# Mutating a minibinder against Cas6/Cse3/CasE

The target is the type I-E CRISPR-associated protein Cas6/Cse3/CasE from Micrococcales.

Target sequence: MTFLSRIYINPRTRGGRLFLTNRQAMHAAVEGCFPPDGIDKSTGRVLWRLDKDRYRQTLYVVSPIKPDMRHIVEQAGWDGQEWDTADYSTFLSKLDNGQKWAFRLVANPVKALSRGEGTRGKIVPHVGVEHQKRWLLERAHKHGFSLNVQDSAGEIPDLAVTERLDHRFAKSRVSGTNRARQRITLRLVQFDGSLTVEDAGELREVLVQGIGRGRAYGGGLLTLRRIEPNGLS

Starting binder: MNLDEKFKNLEKRLDKLSDDQEELRGMFRVIYGIYKNAKRQEPAWQEGQYKRIDKYLKAIEEIVKELEKEQQ

The predicted pose of the binder on its target:
Amino acid sequence: MTFLSRIYINPRTRGGRLFLTNRQAMHAAVEGCFPPDGIDKSTGRVLWRLDKDRYRQTLYVVSPIKPDMRHIVEQAGWDGQEWDTADYSTFLSKLDNGQKWAFRLVANPVKALSRGEGTRGKIVPHVGVEHQKRWLLERAHKHGFSLNVQDSAGEIPDLAVTERLDHRFAKSRVSGTNRARQRITLRLVQFDGSLTVEDAGELREVLVQGIGRGRAYGGGLLTLRRIEPNGLS
Amino acid sequence: MNLDEKFKNLEKRLDKLSDDQEELRGMFRVIYGIYKNAKRQEPAWQEGQYKRIDKYLKAIEEIVKELEKEQQ
């Protein structure tokens, strides 16, 4: 059983401004929506994403159990609003091969290869927009989808990098030798485009488990929406 | 360094201290909200949440200690 939840964040409140600018705060708030032993990663994950459009700041949460978001409403909600939770399993069950969808993904595109012979202290390469697009293109088929093409020659994928965010934050932890603060740099990239379902089973898995790293900090949640016929609104 | 640059430098540092303090208070309020929400839950759920909350509070305390140390 998988749930999709939605809450609108009020950017005019102190809590709303914090949640929209500090991913550690949002991570804590999202964890606080669930009982501490209620989620086993083998059965499902908590995925979340902040969506910003012209008029609205939205937190989406995908989870194997229903969240309780009252503390988020109290600190960052709009007057008279709560959150909505829907049975996501119904939508997932309706996915079939050949369907076309618009999509959005916020993810952490990284190179997985760091074990070269004779290399030490590897320099992190600059990840340009084309490298970021390639990262998703290389993973699409494995995850049960292909990117639609924009042209009749089939050469230009319907894929855009619409946001690039570098996040640096400190995370304190207790280790066996001492208490150490570690700094986490997280590069998040927002992708928008359209896709075709190639393997609905693989795509369902990805929608529930996420793509890539940084899931605790709002990475990896892929969402689908209907393609509007003439691009209005 | 001329006095204009000194004033600009100190103003930026004071602004950063104020921003850091406000962010820390914000995180404290988030955790307190999680605590209040946990108090509304069943006892078994509460107990696990209190342990998680204690971990968050220890992280904040370490940040506060670092800030207090830098003021010496």
């Amino acid at each position: 059983m998988t749930f999709l939840s939605r809450i609108y964040i009020n950017p005019r409140t102190r809590g709303g401004r914090l949640f929209l600018t500090n991913r550690q705060a949002m991570h804590a708030a999202v964890e606080g929506c669930f009982p501490p032993d209620g989620i086993d990663k083998s059965t499902g994950r908590v995925l979340w994403r902040l969506d910003k459009d012209r008029y609205r700041q939205t937190l989406y949460v995908v989870s194997p159990i229903k969240p309780d978001m009252r503390h988020i409403v109290e600190q960052a909600g709009w007057d008279g609003q709560e959150w909505d939770t829907a049975d996501y399993s119904t939508f997932l069950s309706k996915l079939d091969n050949g369907q076309k969808w618009a999509f959005r993904l916020v993810a952490n595109p990284v190179k997985a290869l760091s074990r070269g012979e004779g290399t030490r202290g590897k320099i992190v390469p600059h990840v340009g927009v084309e490298h970021q697009k390639r990262w998703l293109l290389e993973r699409a088929h494995k995850h049960g989808f292909s990117l639609n093409v924009q042209d009749s020659a089939g050469e230009i994928p319907d894929l855009a990098v619409t946001e690039r965010l570098d996040h640096r934050f400190a995370k304190s932890r207790v280790s066996g030798t001492n208490r150490a603060r570690q700094r986490i740099t997280l590069r998040l990239v927002q992708f928008d485009g359209s896709l075709t379902v190639e393997d609905a089973g693989e795509l369902r898995e990805v929608l529930v488990q996420g793509i890539g790293r940084g899931r605790a900090y709002g990475g990896g949640l892929l969402t689908l929406r209907r393609i509007e016929p003439n691009g209005l609104s | 360094m001329n006095l204009d640059e000194k004033f600009k430098n100190l103003e930026k540092r004071l602004d950063k201290l104020s921003d850091d303090q406000e962010e820390l208070r914000g995180m404290f309020r988030v955790i307190y909200g999680i605590y209040k929400n946990a108090k509304r839950q069943e006892p078994a759920w509460q107990e696990g949440q209190y342990k998680r909350i204690d971990k968050y509070l220890k992280a904040i305390e370490e940040i506060v200690k670092e800030l207090e140390k830098e003021q010496q």

Every structure and outcome here comes from a prediction model, and none is measured in an assay.

## Leucine in place of Gly26, valine in place of Ile34

In the binder's second helix, Gly26 grazes the target's Leu18, while Ile34 packs against its Ala28, Gly32 and His71. What follows from enlarging one and trimming the other?

Prediction: The mutant outperforms the starting binder in silico and becomes the best design so far. Leu26 packs against the target's Arg14 and Leu18, Val34 rests on its Gly32, and the binder's Arg52 gains a salt bridge to the target's Glu31. Leucine may fill space that glycine leaves empty, though either mutation could be responsible.

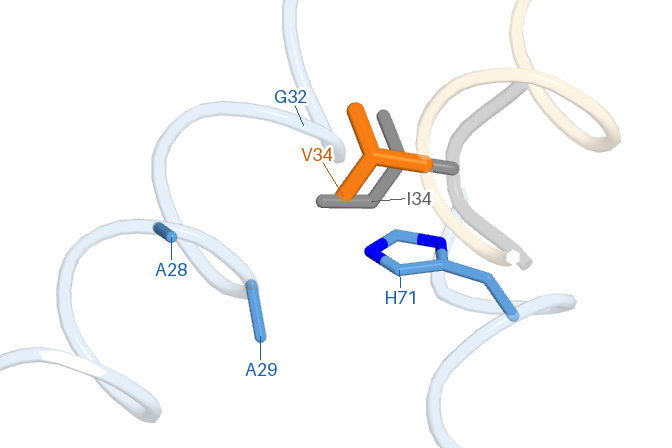
Valine (orange) in place of the binder's Ile34 (gray), with the target's Ala28, Gly32 and His71 (blue). Only one of the repeated predictions is pictured each time, with dashes for its possible hydrogen bonds; a bond that most other predictions lack is treated as absent in the text.

## Isoleucine in place of Val34, asparagine in place of Gln41, methionine in place of Gln49

Val34 sits on the target's Gly32, and Gln41 hydrogen-bonds to its Asp68. The binder's loop residue Gln49 bonds to the target backbone at Glu31 and Phe34. How does this mutant fare?

Prediction: Predicted binding is greatly reduced, and no reliable complex emerges. Methionine cannot make glutamine's side-chain hydrogen bonds, but three simultaneous mutations obscure the cause.

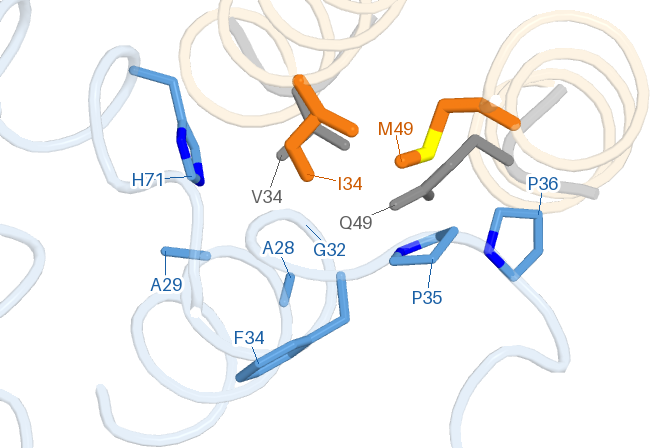
Methionine in place of Gln49 and isoleucine in place of Val34, near the target's Gly32, Phe34 and Pro36.

## Tyrosine in place of Arg29, leucine in place of Val30, glutamate in place of Val34

Arg29 brushes the target's Gln75, while the valines cover its Phe19 and Gly32. Is there room for these replacements?

Prediction: The mutant is far less likely to bind, by the model, which cannot place it confidently. Glutamate may bring an unpaired charge into a snug contact.

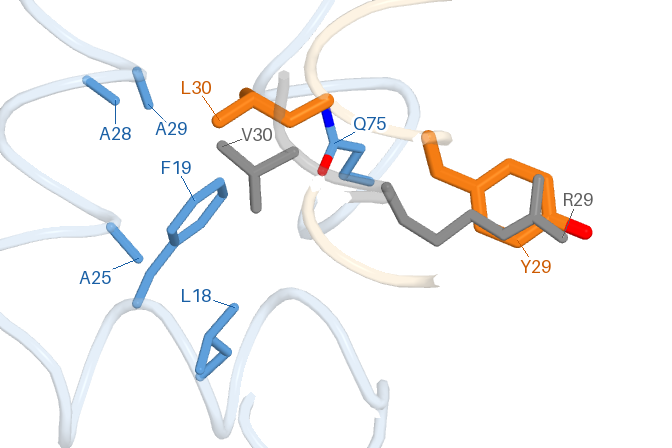
Leucine in place of Val30 and tyrosine in place of Arg29, overlaid on the earlier pose near the target's Phe19 and Gln75.

## Threonine in place of Asn37, tyrosine in place of Gln41

Asn37 hydrogen-bonds to the target's His71 and Gly32 backbone, and Gln41 to its Asp68. Can hydroxyls stand in for amides?

Prediction: Predicted affinity decreases sharply, leaving the pose uncertain. Threonine probably cannot bridge both of asparagine's partners, and tyrosine may be too bulky.

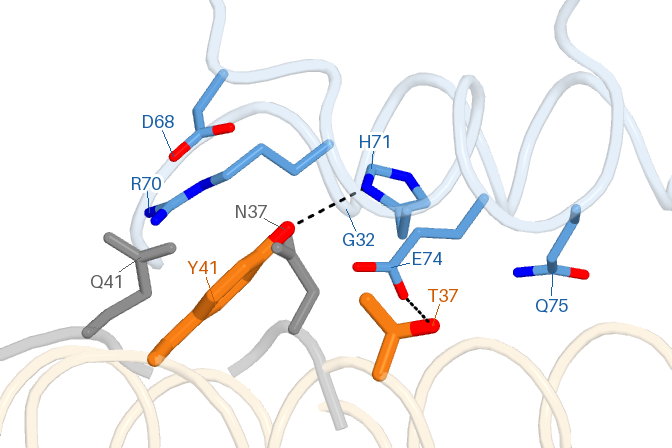
Threonine in place of Asn37 and tyrosine in place of Gln41, near the target's Gly32, Asp68 and His71.

## Lysine in place of Arg29, leucine in place of Tyr56

Arg29 only skims the target's Gln75. Tyr56, in the binder's third helix, packs against the target's Ala28 and hydrogen-bonds to its Glu31. What do smaller side chains do here?

Prediction: Predicted binding is improved, and both mutations carry forward. Lys29 makes a backbone hydrogen bond with the target's Gln75, and the binder's Asn37 adds a bond to the target's Asp68 backbone. Leu56 hardly reaches the target, suggesting that tyrosine's contacts are dispensable.

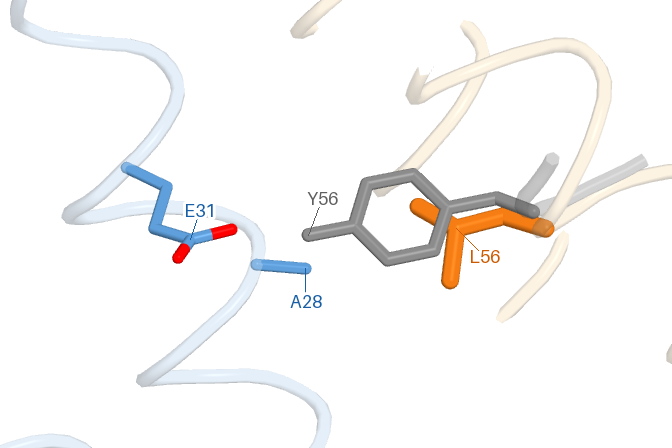
Leucine in place of Tyr56, beside the target's Ala28 and Glu31.

## Histidine in place of Lys29, tyrosine in place of Gln41, leucine in place of Gly48

Lys29 and Gln41 bond to the target's Gln75 and Asp68, and the binder's loop residue Gly48 grazes the target's Pro36. How is the added bulk received?

Prediction: The mutant underperforms badly in silico, with no dependable pose. Tyrosine at 41 again accompanies a steep drop, perhaps through crowding, though leucine could also strain the loop.

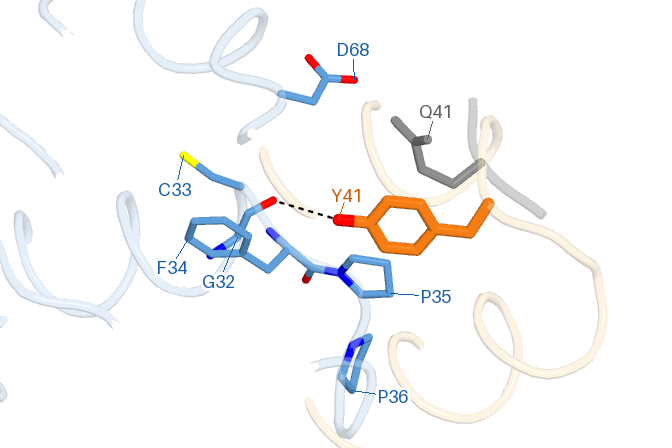
Tyrosine in place of Gln41, near the target's Pro36 and Asp68.

## Alanine in place of Val30, serine in place of Asn37, leucine in place of Arg40

Val30 covers the target's Phe19, and Asn37 links its Gly32, Asp68 and His71. Arg40 lies against the target's Arg70 and forms a salt bridge with its Glu74. What happens when all three shrink?

Prediction: It is predicted to bind much worse and finds no convincing placement. Packing, hydrogen bonding and charge pairing probably weaken together.

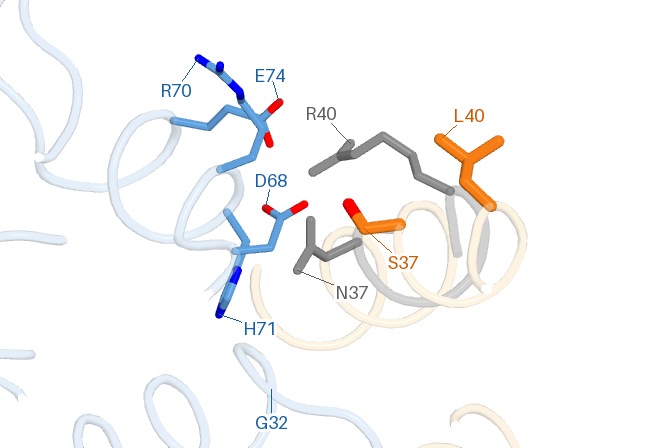
Serine in place of Asn37 and leucine in place of Arg40, overlaid on the earlier pose near the target's His71 and Glu74.

## Alanine in place of Glu22, isoleucine in place of Val34

Glu22 pairs with the target's Arg14, and Val34 meets its Gly32. What comes of trading a charge for extra nonpolar surface?

Prediction: Predicted affinity decreases. Ala22 makes no lasting contact, Ile34 packs against the target's Ala28 instead, and two hydrogen bonds nearby disappear. The missing salt bridge, a slight displacement by isoleucine, or both could explain it.

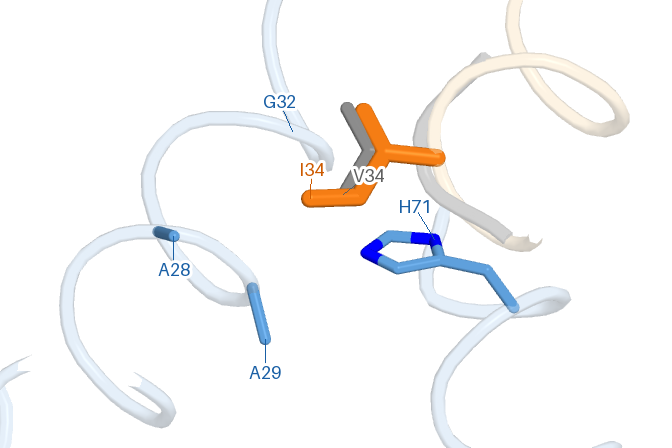
Isoleucine in place of Val34, near the target's Ala28 and Gly32.

## Glutamate in place of Arg40, methionine in place of Gln49

Arg40 pairs with the target's Glu74 beside its Arg70, while Gln49 bonds to the target backbone and touches its Pro36. How does reversing the charge play out?

Prediction: Predicted binding is strongly reduced. Glu40 pairs with the target's Arg70, and Met49 packs against its Gly32 and Pro36, but the binder's Asn37 loses its bonds to the target backbone. The new salt bridge apparently cannot make up for the lost polar contacts.

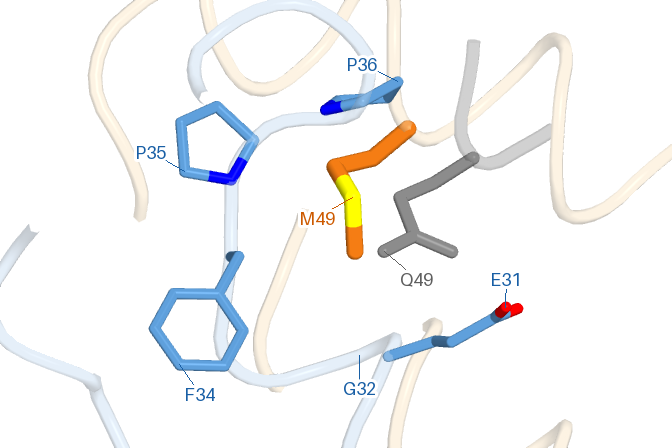
Methionine in place of Gln49, near the target's Glu31, Gly32 and Pro36.

## Isoleucine in place of Val30, phenylalanine in place of Lys36

Val30 contacts the target's Phe19, and Lys36 is at the edge of its Glu74. What does a more hydrophobic helix bring?

Prediction: By the model, binding is much less likely, and the pose is unresolved. Larger and smaller residues at 30 have now both accompanied losses, hinting at a close fit for valine, though always alongside other mutations.

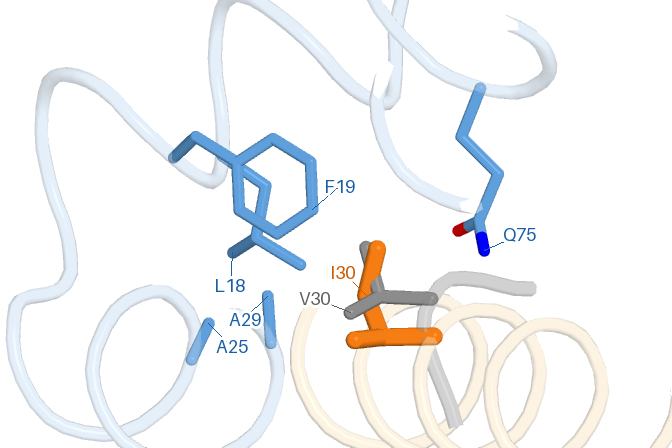
Isoleucine in place of Val30, near the target's Phe19 and Ala29.

## Serine in place of Glu22, lysine in place of Arg40

Both binder residues form salt bridges, with the target's Arg14 and Glu74 respectively. Is keeping one charge enough?

Prediction: The mutant falls far short of the best design so far in silico and docks without confidence. Serine cannot form a salt bridge, and lysine lacks arginine's broad, flat tip, which may matter here.

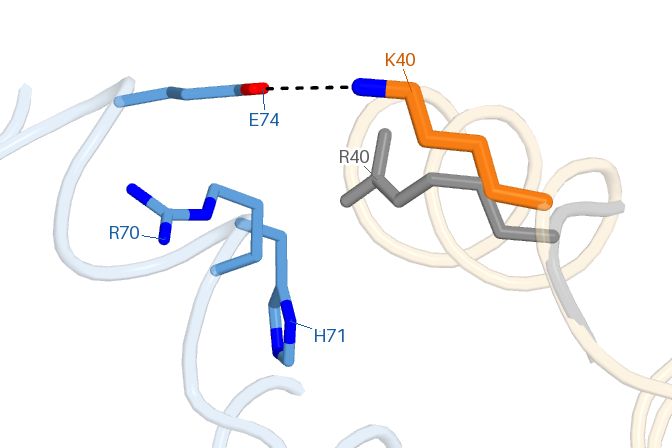
Lysine in place of Arg40, near the target's Arg70 and Glu74.

## Glutamine in place of Glu23, lysine in place of Arg40, asparagine in place of Trp45

Glu23 hydrogen-bonds to the target's Asn22, and Arg40 pairs with its Glu74. The binder's loop residue Trp45 spreads over the target's Cys33, Phe34 and Pro35. Can these polar substitutes serve?

Prediction: Predicted affinity decreases steeply, with no trustworthy pose. Asparagine offers little of tryptophan's packing surface, although lysine at 40 is also a suspect.

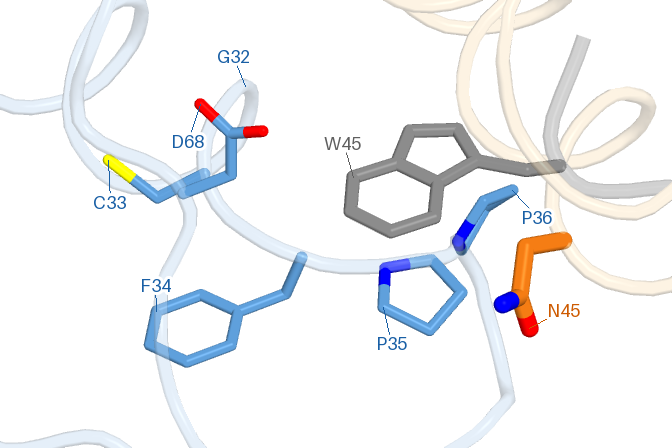
Asparagine in place of Trp45, overlaid on the earlier pose near the target's Cys33, Phe34 and Pro35.

## Valine in place of Leu26, histidine in place of Gly33

Leu26 leans on the target's Arg14, and Gly33 lightly touches its His71 and Gln75. What does shifting bulk along the helix do?

Prediction: The mutant is predicted to bind far worse, and its position is doubtful. Valine may lack the reach of leucine, while histidine may crowd a close approach.

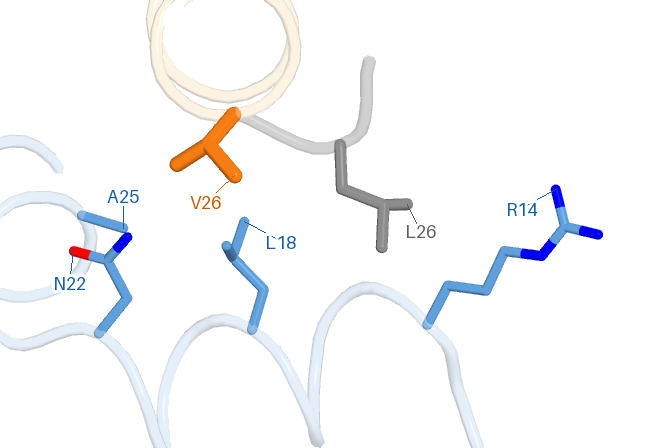
Valine in place of Leu26, near the target's Arg14 and Leu18.

## Tyrosine in place of Leu26, phenylalanine in place of Met27, phenylalanine in place of Gly48

Leu26 meets the target's Arg14, Met27 its Gln24 and Ala25, and Gly48 the edge of its Pro36. How do aromatic rings suit these sites?

Prediction: Predicted binding is much reduced, and the model settles on no clear complex. Rigid rings may fit poorly where flexible or tiny residues sit.

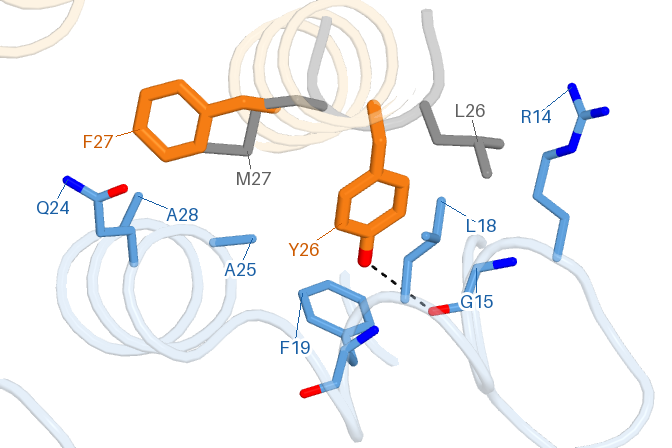
Phenylalanine in place of Met27 and tyrosine in place of Leu26, near the target's Arg14, Gln24 and Ala25.

## Lysine in place of Trp45, valine in place of Arg52

Trp45 covers the target's Cys33 to Pro35. Arg52, in the binder's third helix, pairs with the target's Glu31 and packs against its Pro36. What is the effect of replacing both?

Prediction: The mutant underperforms heavily in silico and lacks a credible pose. Losing both the ring and the salt bridge probably loosens the hold on this stretch of the target.

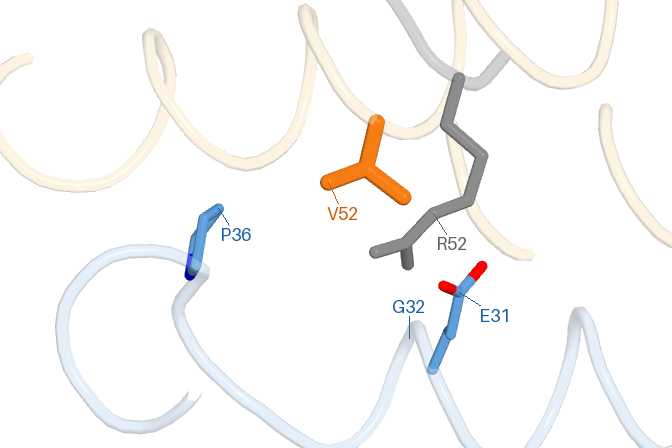
Valine in place of Arg52, near the target's Glu31 and Pro36.

## Asparagine in place of Gln41, aspartate in place of Lys58, valine in place of Ile63

Gln41 bonds to the target's Asp68, while the binder's third-helix residues Lys58 and Ile63 make no persistent target contact. What follows from shortening all three?

Prediction: Predicted affinity increases greatly, making this the best design so far. Asn41 keeps the bond, Asp58 stays clear of the target, and Val63 grazes its Arg181. In the binder's loop, Trp45 gains the target's Asp68 and Gln46 engages its Asp37, while Gln49 lets go. That rearrangement may explain the gain, but no single mutation can be credited. Asparagine at 41 also appears in an earlier, much poorer mutant, so context matters.

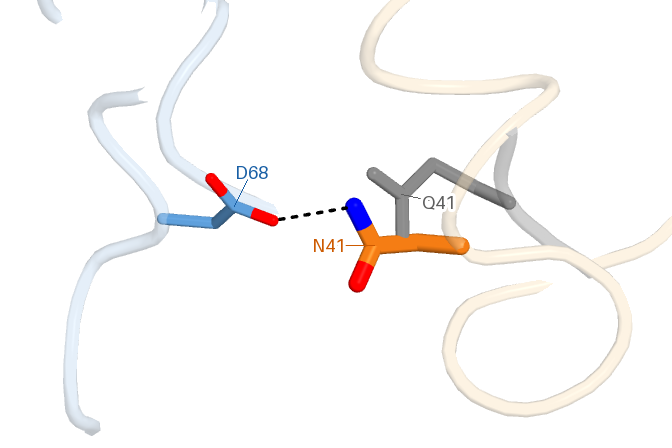
Asparagine in place of Gln41, beside the target's Asp68.

## Aspartate in place of Glu22, glutamate in place of Val63

Glu22 pairs with the target's Arg14, and Val63 lies just within reach of its Arg181. How does an acid beside each arginine fare?

Prediction: The mutant is predicted to bind worse. Asp22 keeps its salt bridge, and Glu63 adds one with the target's Arg181 plus a hydrogen bond to its Ser172. However, the binder's Gln46 loses the target's Asp37, and Trp45 its Pro36, suggesting that the loop contacts outweigh these gains.

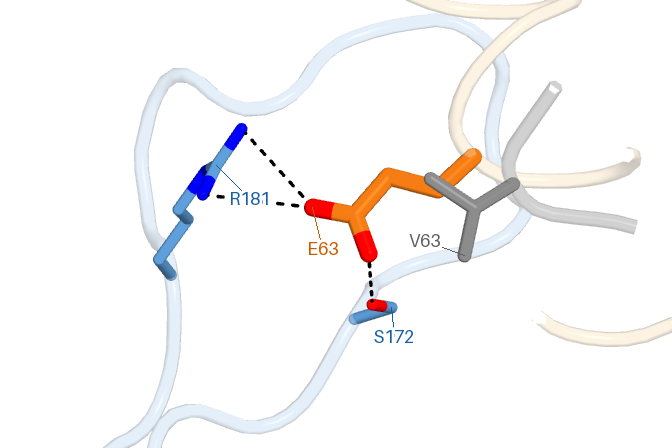
Glutamate in place of Val63, near the target's Ser172 and Arg181.

## Aspartate in place of Glu23, serine in place of Asn37

Glu23 bonds to the target's Asn22, and Asn37 to its Gly32, Asp68 and His71. Can shorter polar residues do the same?

Prediction: The model finds binding far less likely and offers no firm pose. Either side chain may be too short, and every replacement of Asn37 has accompanied a large loss.

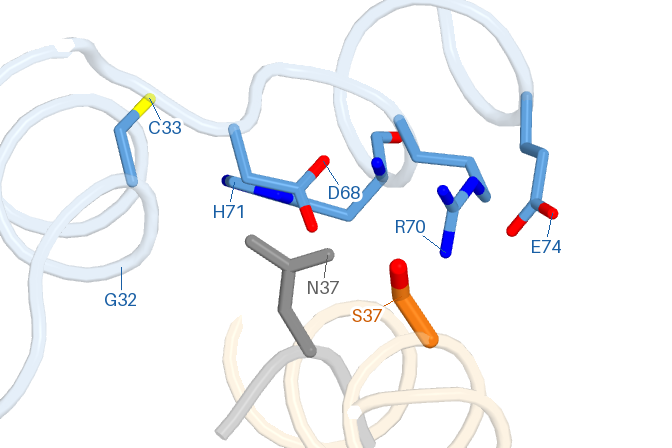
Serine in place of Asn37, near the target's Gly32, Asp68 and His71.

## What the predictions favor

The best design overall carries Leu26, Lys29, Val34, Asn41, Leu56, Asp58 and Val63. It has a confidently modelled interface and is predicted to bind far better than the starting binder.

Final binder: MNLDEKFKNLEKRLDKLSDDQEELRLMFKVIYGVYKNAKRNEPAWQEGQYKRIDKLLDAIEEVVKELEKEQQ

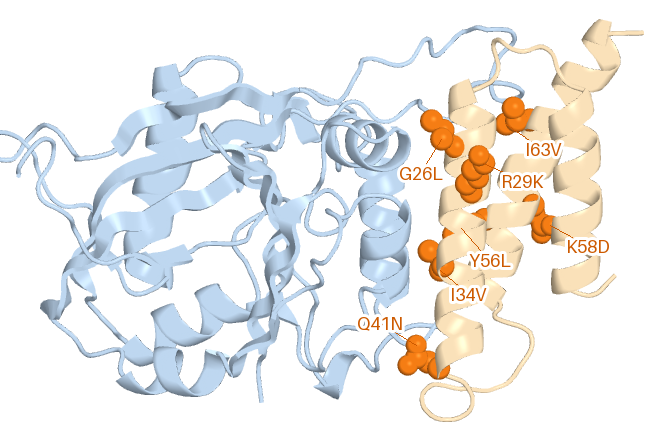
The final complex, with the target pale blue, the binder pale orange and the mutated side chains as orange spheres.

Since every mutant combines mutations, preferences at single positions are inferences. Along the binder's second helix, the predictions favor modest nonpolar side chains: Leu26 against the target's Arg14, Met27 against its Gln24 and Ala25, Val30 against its Phe19, and Val34 against its Gly32. Polar binder residues flank these, with Glu22 and Glu23 meeting the target's Arg14 and Asn22, Asn37 linking its Gly32, Asp68 and His71, Arg40 pairing with its Glu74, and Asn41 bonding to its Asp68.

The target's stretch from Glu31 to Asp37 appears to want the binder's broad Trp45 ring, a hydrogen-bonding Gln46 and a positive Arg52. The predictions disfavor new aromatic rings on the second helix, bulk at the binder's Gly33 or Gly48, replacing Asn37, Arg40 or Trp45, and new salt bridges that come at the expense of established contacts.